Mutating a nanobody against a Weeksellaceae LD-carboxypeptidase

Target, LD-carboxypeptidase from Weeksellaceae: MIFNLLEGKDIQHTLKPHSLNRKGKAKGRLVGGNLALIYALLGTRYSFDFKDNILFIEEIGESFYALDRMLMSLEMAGAFKKIAGLVVGGMINMGKEKDNKDYEFSFDNFAYELIYNRIERYNFPVIFGF

Starting nanobody, numbered sequentially along the chain: DVQLVESGGGLVQPGGSLRLSCAASGRSISNDDLGWFRQAPGKAREFVVAITRFGSTHDAVSLEGRFTISRDNAKNTVYLQINSLRPEDTAVYYCASGRPLIYPLLLRAEPWDYWGQGTLVTVSS

Backbone model:
């Protein structure tokens, strides 16, 4: 599977297959980074420019509640209607409830699936594990 | 109409093993999340284990890994392997299918769309 990421230039990458990847081609600037930062800037004059660009997101150490809230906020802001493609980087140490060892899940196994569930209804190409 | 039918329950000795089956009809489970719950007499229904439509599995930590879910989409069937059975595992076991959308919702009964009638597992004391 080939997914082209552009920052003012045509770039072609051969990427590791991920079962959740969604095929397609996208062209645009690479924007984004840490999901919490993208989320914090929504609705401000510093908000990321989503329109026709490729969004990159990553996180470290966020609960599943926080991840889902940030994704919902991006959706409500119209980001997933505007972007040309999505690249999901590392989702590391996700989903643990740090103050209770009796919690029943490690969220790391679900982080990519949670993202996919949120964006599944849109049509843009998606790469996981970048 | 969608039906889930559990089978394989019965009387077992402590330390034994049991495999439950849940056969689905009326819809394909291949795009569903699947789960097992149980309810002991006088207790609330509790989460046991789930497998997502993508194949990720999660179990209740308190059950110490003794419960393993698997799915066979070609047979439209979900399984529960129970090992090292204990008297406190005595309960009616229910399979469920659906698409609970948020991680905490896998643990709760409300967001699951379809349920079986249950199969009784009794572990002798």
């Amino acid at each position: 599977m080939i997914f082209n990421l552009l920052e003012g230039k045509d770039i072609q990458h051969t990427l590791k297959p991920h079962s959740l990847n969604r095929k397609g081609k996208a062209k645009g600037r690479l924007v984004g980074g840490n999901l919490a930062l993208i989320y914090a800037l929504l609705g401000t004059r510093y908000s990321f420019d989503f329109k026709d660009n490729i969004l990159f997101i990553e996180e470290i150490g966020e609960s599943f509640y926080a991840l889902d809230r940030m994704l919902m906020s991006l959706e409500m802001a119209g980001a997933f209607k505007k972007i040309a493609g999505l690249v999901v980087g590392g989702m590391i140490n996700m989903g643990k409830e740090k103050d209770n060892k009796d919690y029943e899940f490690s969220f790391d196994n679900f982080a990519y699936e949670l993202i996919y569930n949120r964006i599944e209804r849109y049509n843009f190409p998606v790469i996981f594990g970048f | 109409d969608v039906q889930l039918v559990e089978s394989g329950g019965g009387l077992v000795q402590p330390g034994g093993s049991l495999r439950l089956s849940c056969a689905a009809s009326g819809r394909s489970i291949s795009n569903d999340d699947l789960g097992w719950f149980r309810q002991a007499p006088g207790k609330a229904r509790e989460f046991v284990v789930a497998i997502t439509r993508f194949g990720s599995t999660h179990d209740a930590v308190s059950l110490e890994g003794r419960f393993t879910i698997s799915r066979d989409n070609a047979k439209n069937t979900v399984y529960l392997q129970i090992n090292s059975l204990r008297p406190e595992d005595t309960a009616v076991y229910y399979c469920a299918s659906g698409r609970p959308l948020i991680y905490p919702l896998l643990l709760r009964a409300e967001p699951w769309d379809y349920w079986g009638q249950g199969t009784l597992v009794t572990v002798s004391s």

Every structure and every change in binding described here was predicted by computation, and none was measured.

1. The first round mutated binder Leu107 to Ala in CDR3, with the starting nanobody as the template. The leucine had rested against target Phe105. Taken alone, the Ala107 variant was predicted to bind about as tightly as the template. The alanine touched target Tyr103 instead, which suggested that the contact with Phe105 was either worth little or easily replaced. The template kept its leucine.

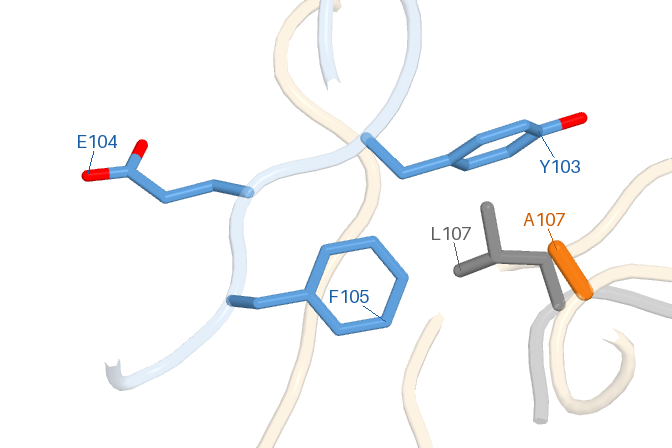
Binder Leu107 to Ala, with the old side chain in gray, the new one in orange, and target Tyr103, Glu104 and Phe105 in blue. Here and below, any dashes link polar atoms that lie close in one sampled model; some don't hold up in repeat predictions, and the text doesn't count them.

2. Binder Leu101, a CDR3 residue with no lasting contact with the target, was mutated to Val. The Val101 form was expected to grip the target about as tightly as the template did. Valine found no steady partner either, and binder Leu107 lost its contact with target Phe105 at no evident cost. Trimming a side chain that was not engaged probably changed little that mattered, and the mutation was not kept.

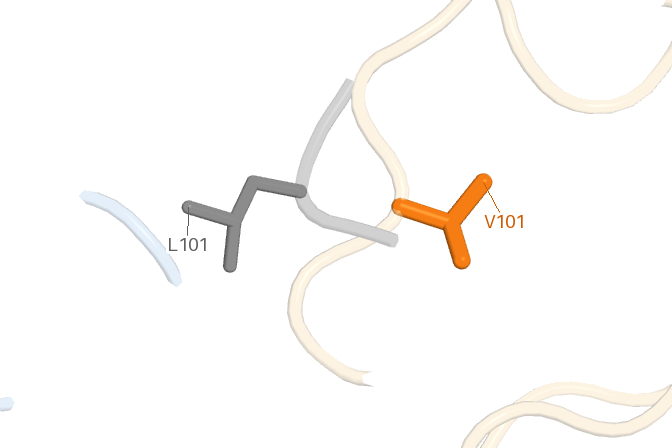
Binder Leu101 to Val, with no target residue near enough to be drawn.

3. In CDR2, binder Phe54 was mutated to Asp. Its ring had lain against target Leu20, Glu113 and Tyr116. According to the structural model, the mutation greatly decreased binding, and it was discarded. The variant could not be placed reliably on the target, so its contacts were unknown. A likely cause was the exchange of a broad nonpolar surface for a short, negatively charged group beside target Glu113, itself an acid.

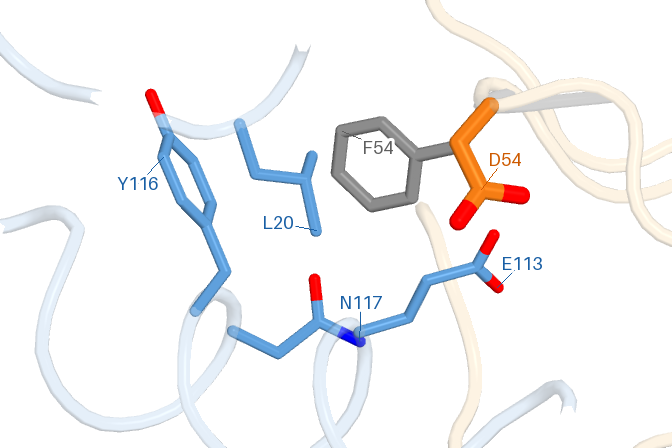
Binder Phe54 to Asp, laid onto the template's pose, with target Leu20, Glu113, Tyr116 and Asn117.

4. Binder Ser56, whose hydroxyl had formed a hydrogen bond from CDR2 to target Glu113, was mutated to Met. After this mutation, the binder was predicted to hold the target more loosely than the template did, so serine stayed. No dependable bound arrangement emerged. Methionine has no side-chain donor to replace the hydroxyl, and its length may also have been awkward so close to the target helix.

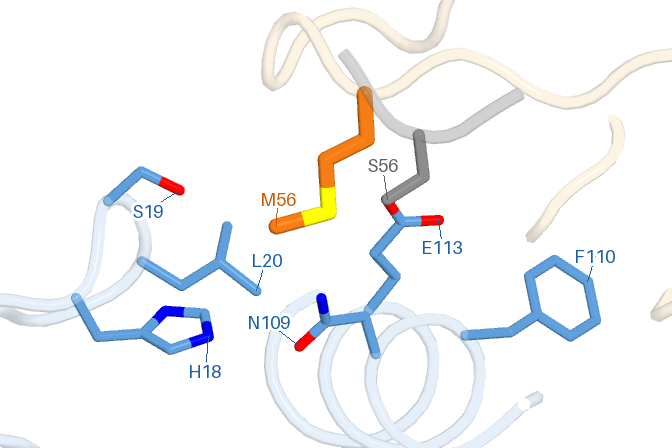
Binder Ser56 to Met, shown with target residues including Leu20, Asn109, Phe110 and Glu113.

5. The next mutation was binder Ser56 to Asn, again replacing the hydroxyl that bonded to target Glu113. On its own, the Asn56 variant was computed to bind about as tightly as the template. Asparagine leaned on target Phe110 and Glu113 without the hydrogen bond, while binder Leu107 came away from target Phe105. The added packing from a fairly compact polar residue may have offset those losses. The template was unchanged.

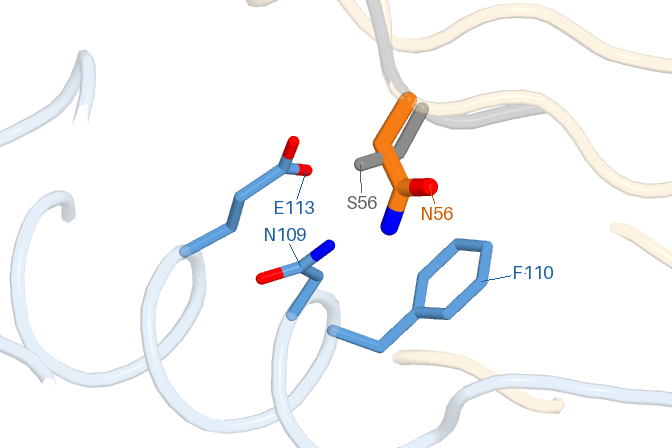
Binder Ser56 to Asn beside target Asn109, Phe110 and Glu113.

6. Binder Thr52 in CDR2 was mutated to Ala. The threonine had sat against target Phe110 and Glu113 and made a hydrogen bond to the glutamate. The Ala52 form was predicted to grip the target far less tightly and was set aside. Its position on the target was uncertain. Threonine offers a hydroxyl and a methyl group in one small side chain, and alanine probably could neither satisfy the acid nor fill the space beside the ring.

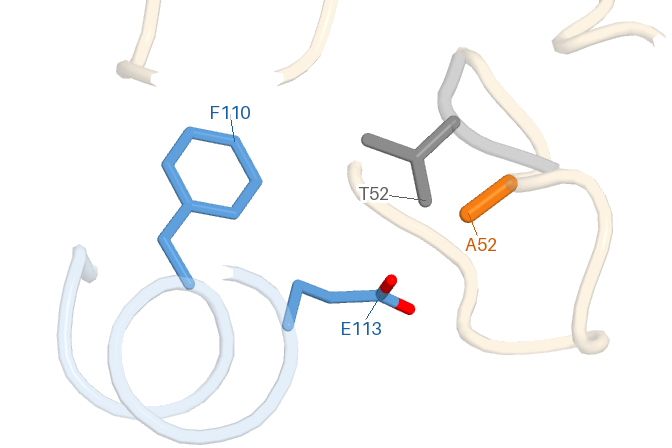
Binder Thr52 to Ala beside target Phe110 and Glu113.

7. This round mutated binder Phe54 to Leu, replacing the ring that met target Leu20, Glu113 and Tyr116. In the structural model, the mutation left binding essentially unaffected. Leucine reached the same residues, and binder Ser56 gained a backbone hydrogen bond to target Glu113. The patch therefore seemed to need nonpolar bulk more than an aromatic ring as such. With no clear gain, the template retained phenylalanine.

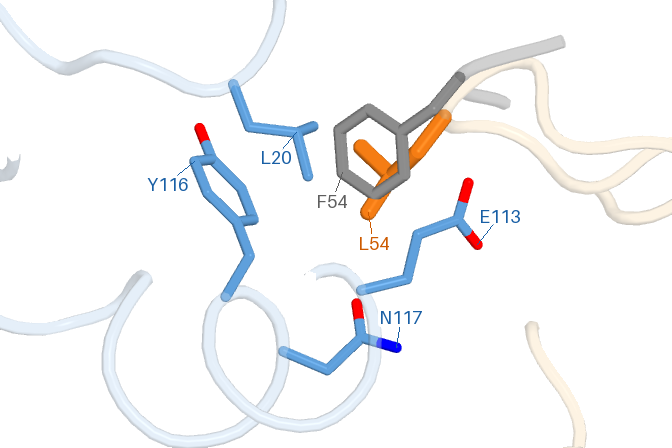
Binder Phe54 to Leu among target Leu20, Glu113, Tyr116 and Asn117.

8. Binder Phe54, still lying against target Leu20, Glu113 and Tyr116, was next mutated to Glu. With this change, the binder was expected to hold on far more loosely than the template, and the mutation was dropped. There was no trustworthy complex to inspect. Glutamate reaches farther than aspartate yet also fared badly, which pointed to charge and lost nonpolar contact, more than length, as the trouble.

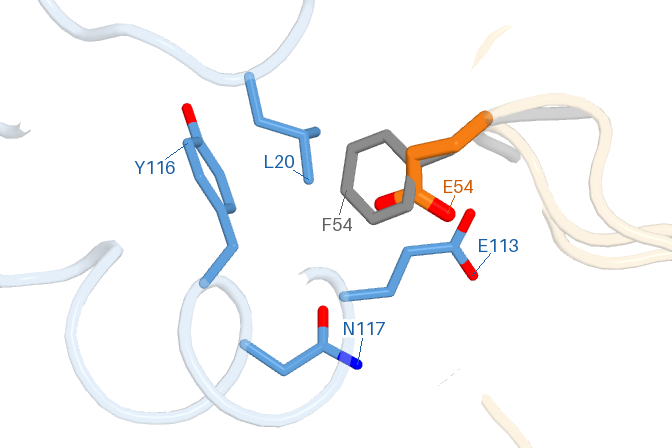
Binder Phe54 to Glu, laid onto the template's pose, with target Leu20, Glu113, Tyr116 and Asn117.

9. Binder Arg53 in CDR2 was mutated to Pro. The arginine had made a hydrogen bond to Asn117 and a salt bridge with Glu120, both on a target helix. Taken alone, the Pro53 variant was predicted to bind much less tightly than the template and was not kept. It had no well-defined placement on the target. Proline cannot make either side-chain interaction and also restricts the backbone, so lost bonds, a distorted loop or both could have been responsible.

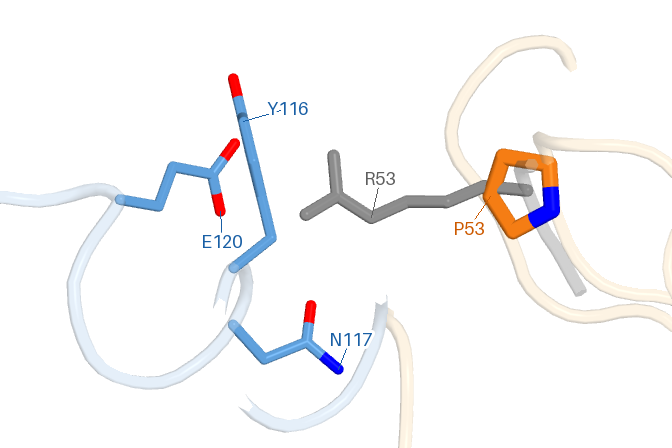
Binder Arg53 to Pro, laid onto the template's pose, with target Tyr116, Asn117 and Glu120.

10. Binder His58, which had contacted target Phe105 and Phe110 from CDR2, was mutated to Leu. The Leu58 form was computed to grip the target more tightly, and it became the template. Leucine settled against Tyr103 and Phe105 in a target loop. Next to it, binder Thr57 gained hydrogen bonds to target Ser106, including a backbone-to-backbone link, while binder Leu107 left target Phe105. A nonpolar side chain may have suited the aromatic loop better than the polar histidine did, letting the neighboring backbones approach each other.

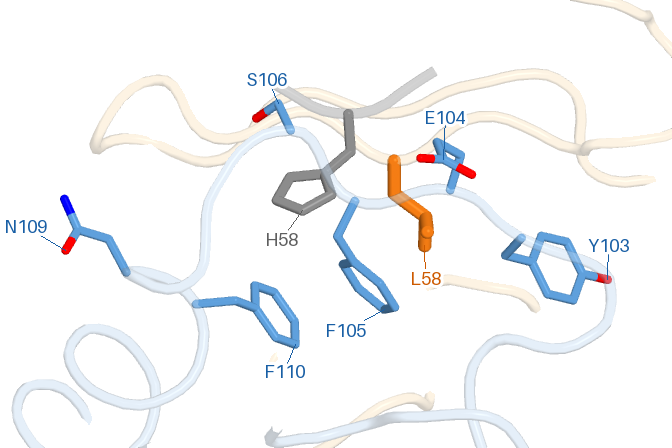
Binder His58 to Leu, shown with target residues including Tyr103, Phe105, Ser106 and Phe110.

11. The binder's own Tyr103, in CDR3, was mutated to Phe. In the Leu58 template, this tyrosine had only grazed target Phe64 and Leu114. According to the structural model, the mutation increased binding, and it was carried forward. The phenylalanine nestled against target Phe64, Asn100 and Tyr103, and binder Pro100 met target Asn117. The hydrogen bonds from binder Thr57 to target Ser106 disappeared, as did a salt bridge from binder Arg99 to target Glu120. Burying a hydroxyl without a partner is costly, so removing it plausibly let the ring sit deeper among the target's aromatic residues.

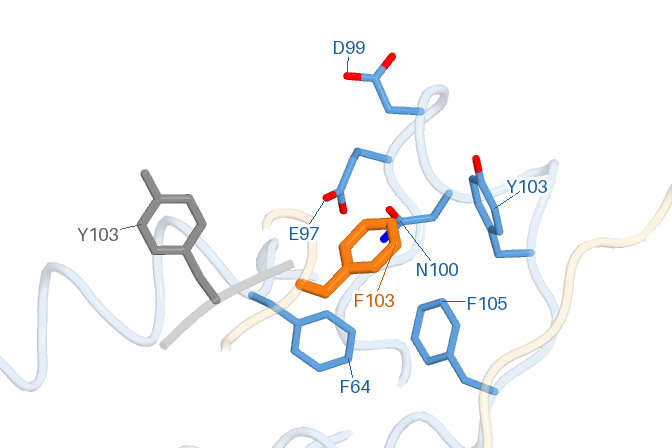
Binder Tyr103 to Phe, with the earlier binder laid onto the variant's pose, near target Phe64, Glu97, Asn100, Tyr103 and Phe105.

12. Binder Leu58, which lay against target Tyr103 and Phe105, was mutated to Tyr. After this mutation, the binder was predicted to hold the target far more loosely than the template did, so leucine remained. The tyrosine touched target Phe105 and Phe110, as histidine once had. Binder Thr52 lost its packing with target Phe110 and binder Pro100 left target Asn117, although binder Arg99 regained its salt bridge with target Glu120. A rigid, partly polar ring seemed to fit here less well than leucine, and the larger one may have crowded Thr52.

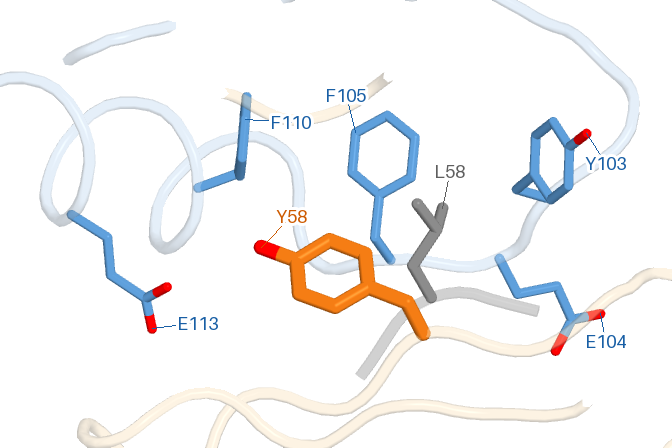
Binder Leu58 to Tyr near target Tyr103, Glu104, Phe105, Phe110 and Glu113.

13. Binder Ser56 was mutated to Arg. In this template, the serine had touched target Phe110 as well as bonding to target Glu113. By itself, the Arg56 variant was expected to bind less tightly than the template, and it was not adopted. Arginine lay along target Asn109, Phe110 and Glu113 and even formed a salt bridge with the glutamate, so the contacts alone did not explain the decline. As with methionine, confining a long, flexible side chain may have cost more than it returned.

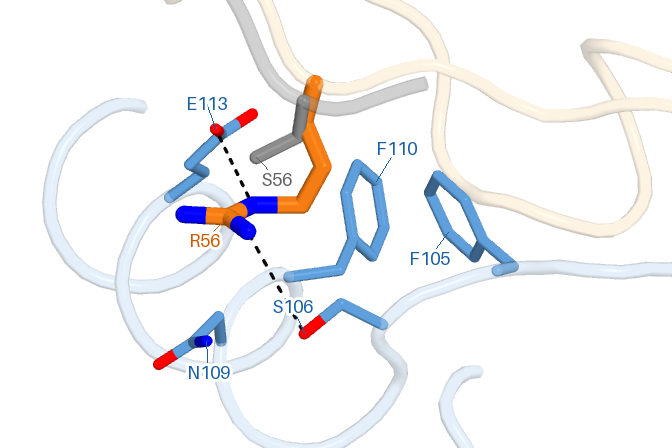
Binder Ser56 to Arg near target Phe105, Ser106, Asn109, Phe110 and Glu113.

14. Binder Ser56, with the same contacts to target Phe110 and Glu113, was then mutated to Thr. The Thr56 form was predicted to grip the target more tightly and became the template. Threonine preserved the hydrogen bond to target Glu113, added another to Asn109, and rested on Phe105 in place of Phe110. It probably helped by staying short and keeping the hydroxyl while adding a little nonpolar surface.

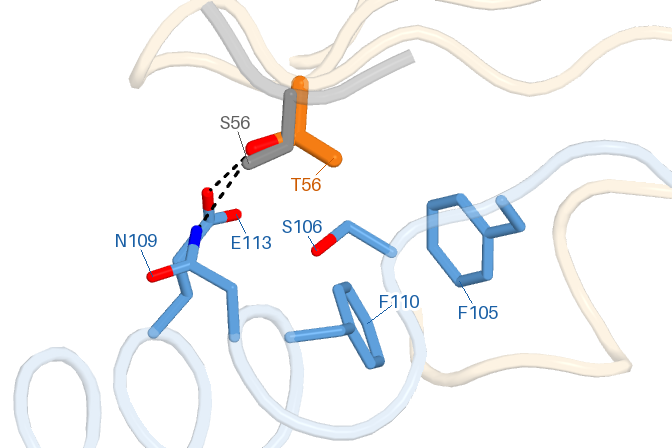
Binder Ser56 to Thr near target Phe105, Ser106, Asn109, Phe110 and Glu113.

15. Binder Leu107, by now in contact with target Tyr103, was mutated to Pro. In the structural model, this sharply decreased binding, and the template stood. Proline still touched target Tyr103, but binder Ala60 lost its contact with that residue, and binder Phe103 and Pro104 both parted from target Glu97. Alanine had been tolerated here, albeit in an earlier template, so the likelier cause was proline's constraint on the CDR3 backbone rather than its smaller size.

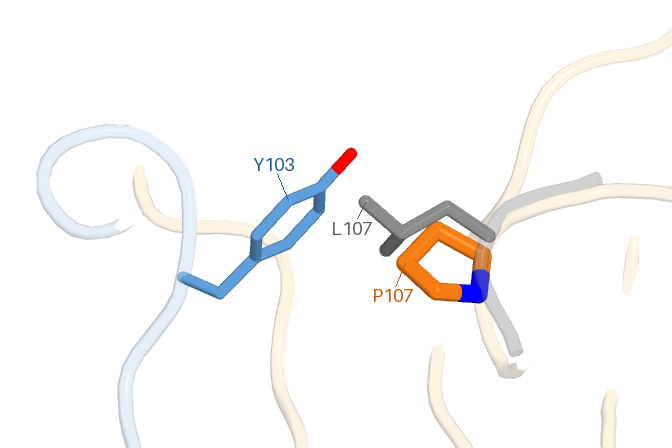
Binder Leu107 to Pro beside target Tyr103.

16. Binder Phe54 was mutated to Tyr, adding a hydroxyl to the ring that contacted target Leu20, Glu113 and Tyr116. Afterward, the binder was computed to hold on far more loosely than the template, and phenylalanine was retained. Tyrosine kept those contacts and formed a hydrogen bond to target Glu120, but binder Arg53 lost its salt bridge to that same residue. Binder Pro100 also left target Asn117, and binder Phe103 left target Glu97. The hydroxyl may have competed with the arginine and shifted the binder, so that a new bond displaced more valuable interactions.

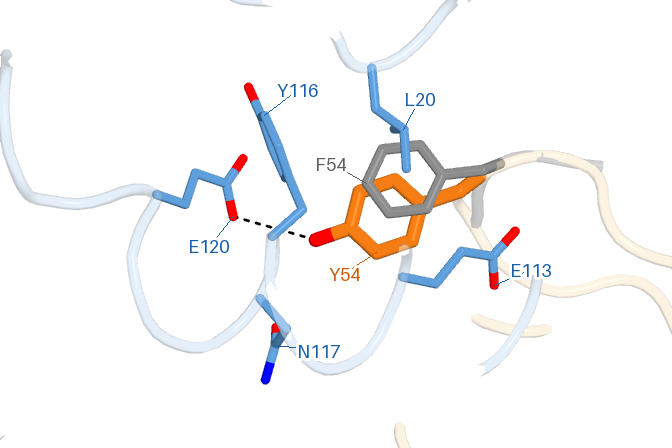
Binder Phe54 to Tyr among target Leu20, Glu113, Tyr116, Asn117 and Glu120.

17. Binder Ile102, which had reached from CDR3 to target Tyr65 and Leu114, was mutated to Val. Taken alone, the Val102 variant was predicted to bind much less tightly than the template and was discarded. Valine touched target Leu114 but no longer Tyr65. Binder Pro100 also lost contact with target Asn117, and binder Pro104 with target Glu97. Isoleucine's extra carbon seemed necessary to span this nonpolar patch and keep the surrounding loop seated.

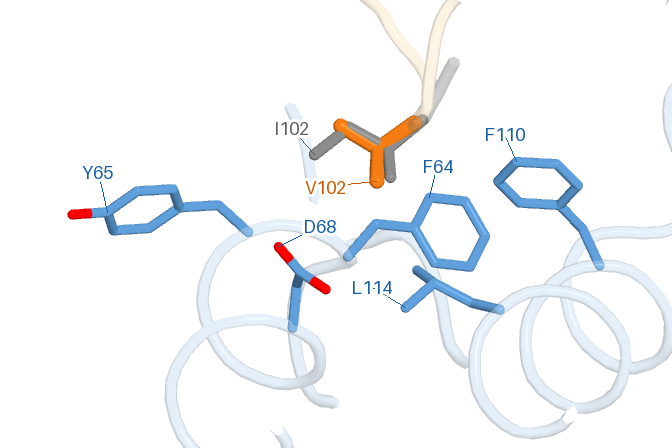
Binder Ile102 to Val near target Phe64, Tyr65, Asp68, Phe110 and Leu114.

The best design was the template from round 14, which combined His58 to Leu, Tyr103 to Phe and Ser56 to Thr. It was predicted to bind far more tightly than the starting nanobody, and its interface was modelled with confidence.

Final sequence: DVQLVESGGGLVQPGGSLRLSCAASGRSISNDDLGWFRQAPGKAREFVVAITRFGTTLDAVSLEGRFTISRDNAKNTVYLQINSLRPEDTAVYYCASGRPLIFPLLLRAEPWDYWGQGTLVTVSS

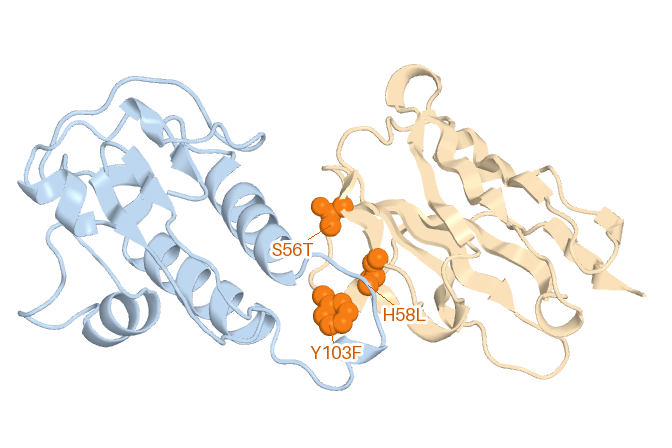
The whole final complex, with the target in pale blue, the binder in pale orange, and the side chains that differ from the start as orange spheres.

Against the target helix that carries Phe110, Glu113, Asn117 and Glu120, the predictions favored a CDR2 that paired well-placed polar groups with nonpolar packing. Threonines at binder positions 52 and 56 each bonded to target Glu113 while touching an aromatic ring, and binder Arg53 engaged target Asn117 and Glu120. Binder position 54 called for a bulky, wholly nonpolar side chain, Phe or Leu, against target Leu20 and Tyr116.

Around the target's aromatic residues, the predictions favored hydrophobic side chains of the appropriate shape: binder Leu58 against target Tyr103 and Phe105, binder Ile102 across target Tyr65 and Leu114, and binder Phe103 among target Phe64, Tyr103, Phe105, Phe107 and Phe110. In the final model, binder Asp59 and Val61 also paired their backbones with target Glu104 and Asp102, though neither was tested by mutation. Binder positions 101 and 107 accepted Val and Ala, respectively, in the starting design, without benefit.

The predictions weighed against an acid or a tyrosine at binder position 54, long side chains at 56, tyrosine at 58, smaller residues at 52 or 102, and proline at 53 or 107. A new hydrogen bond or salt bridge was not enough by itself to improve predicted binding. The gains came from modest changes that made a side chain somewhat more nonpolar while keeping it close to its original size.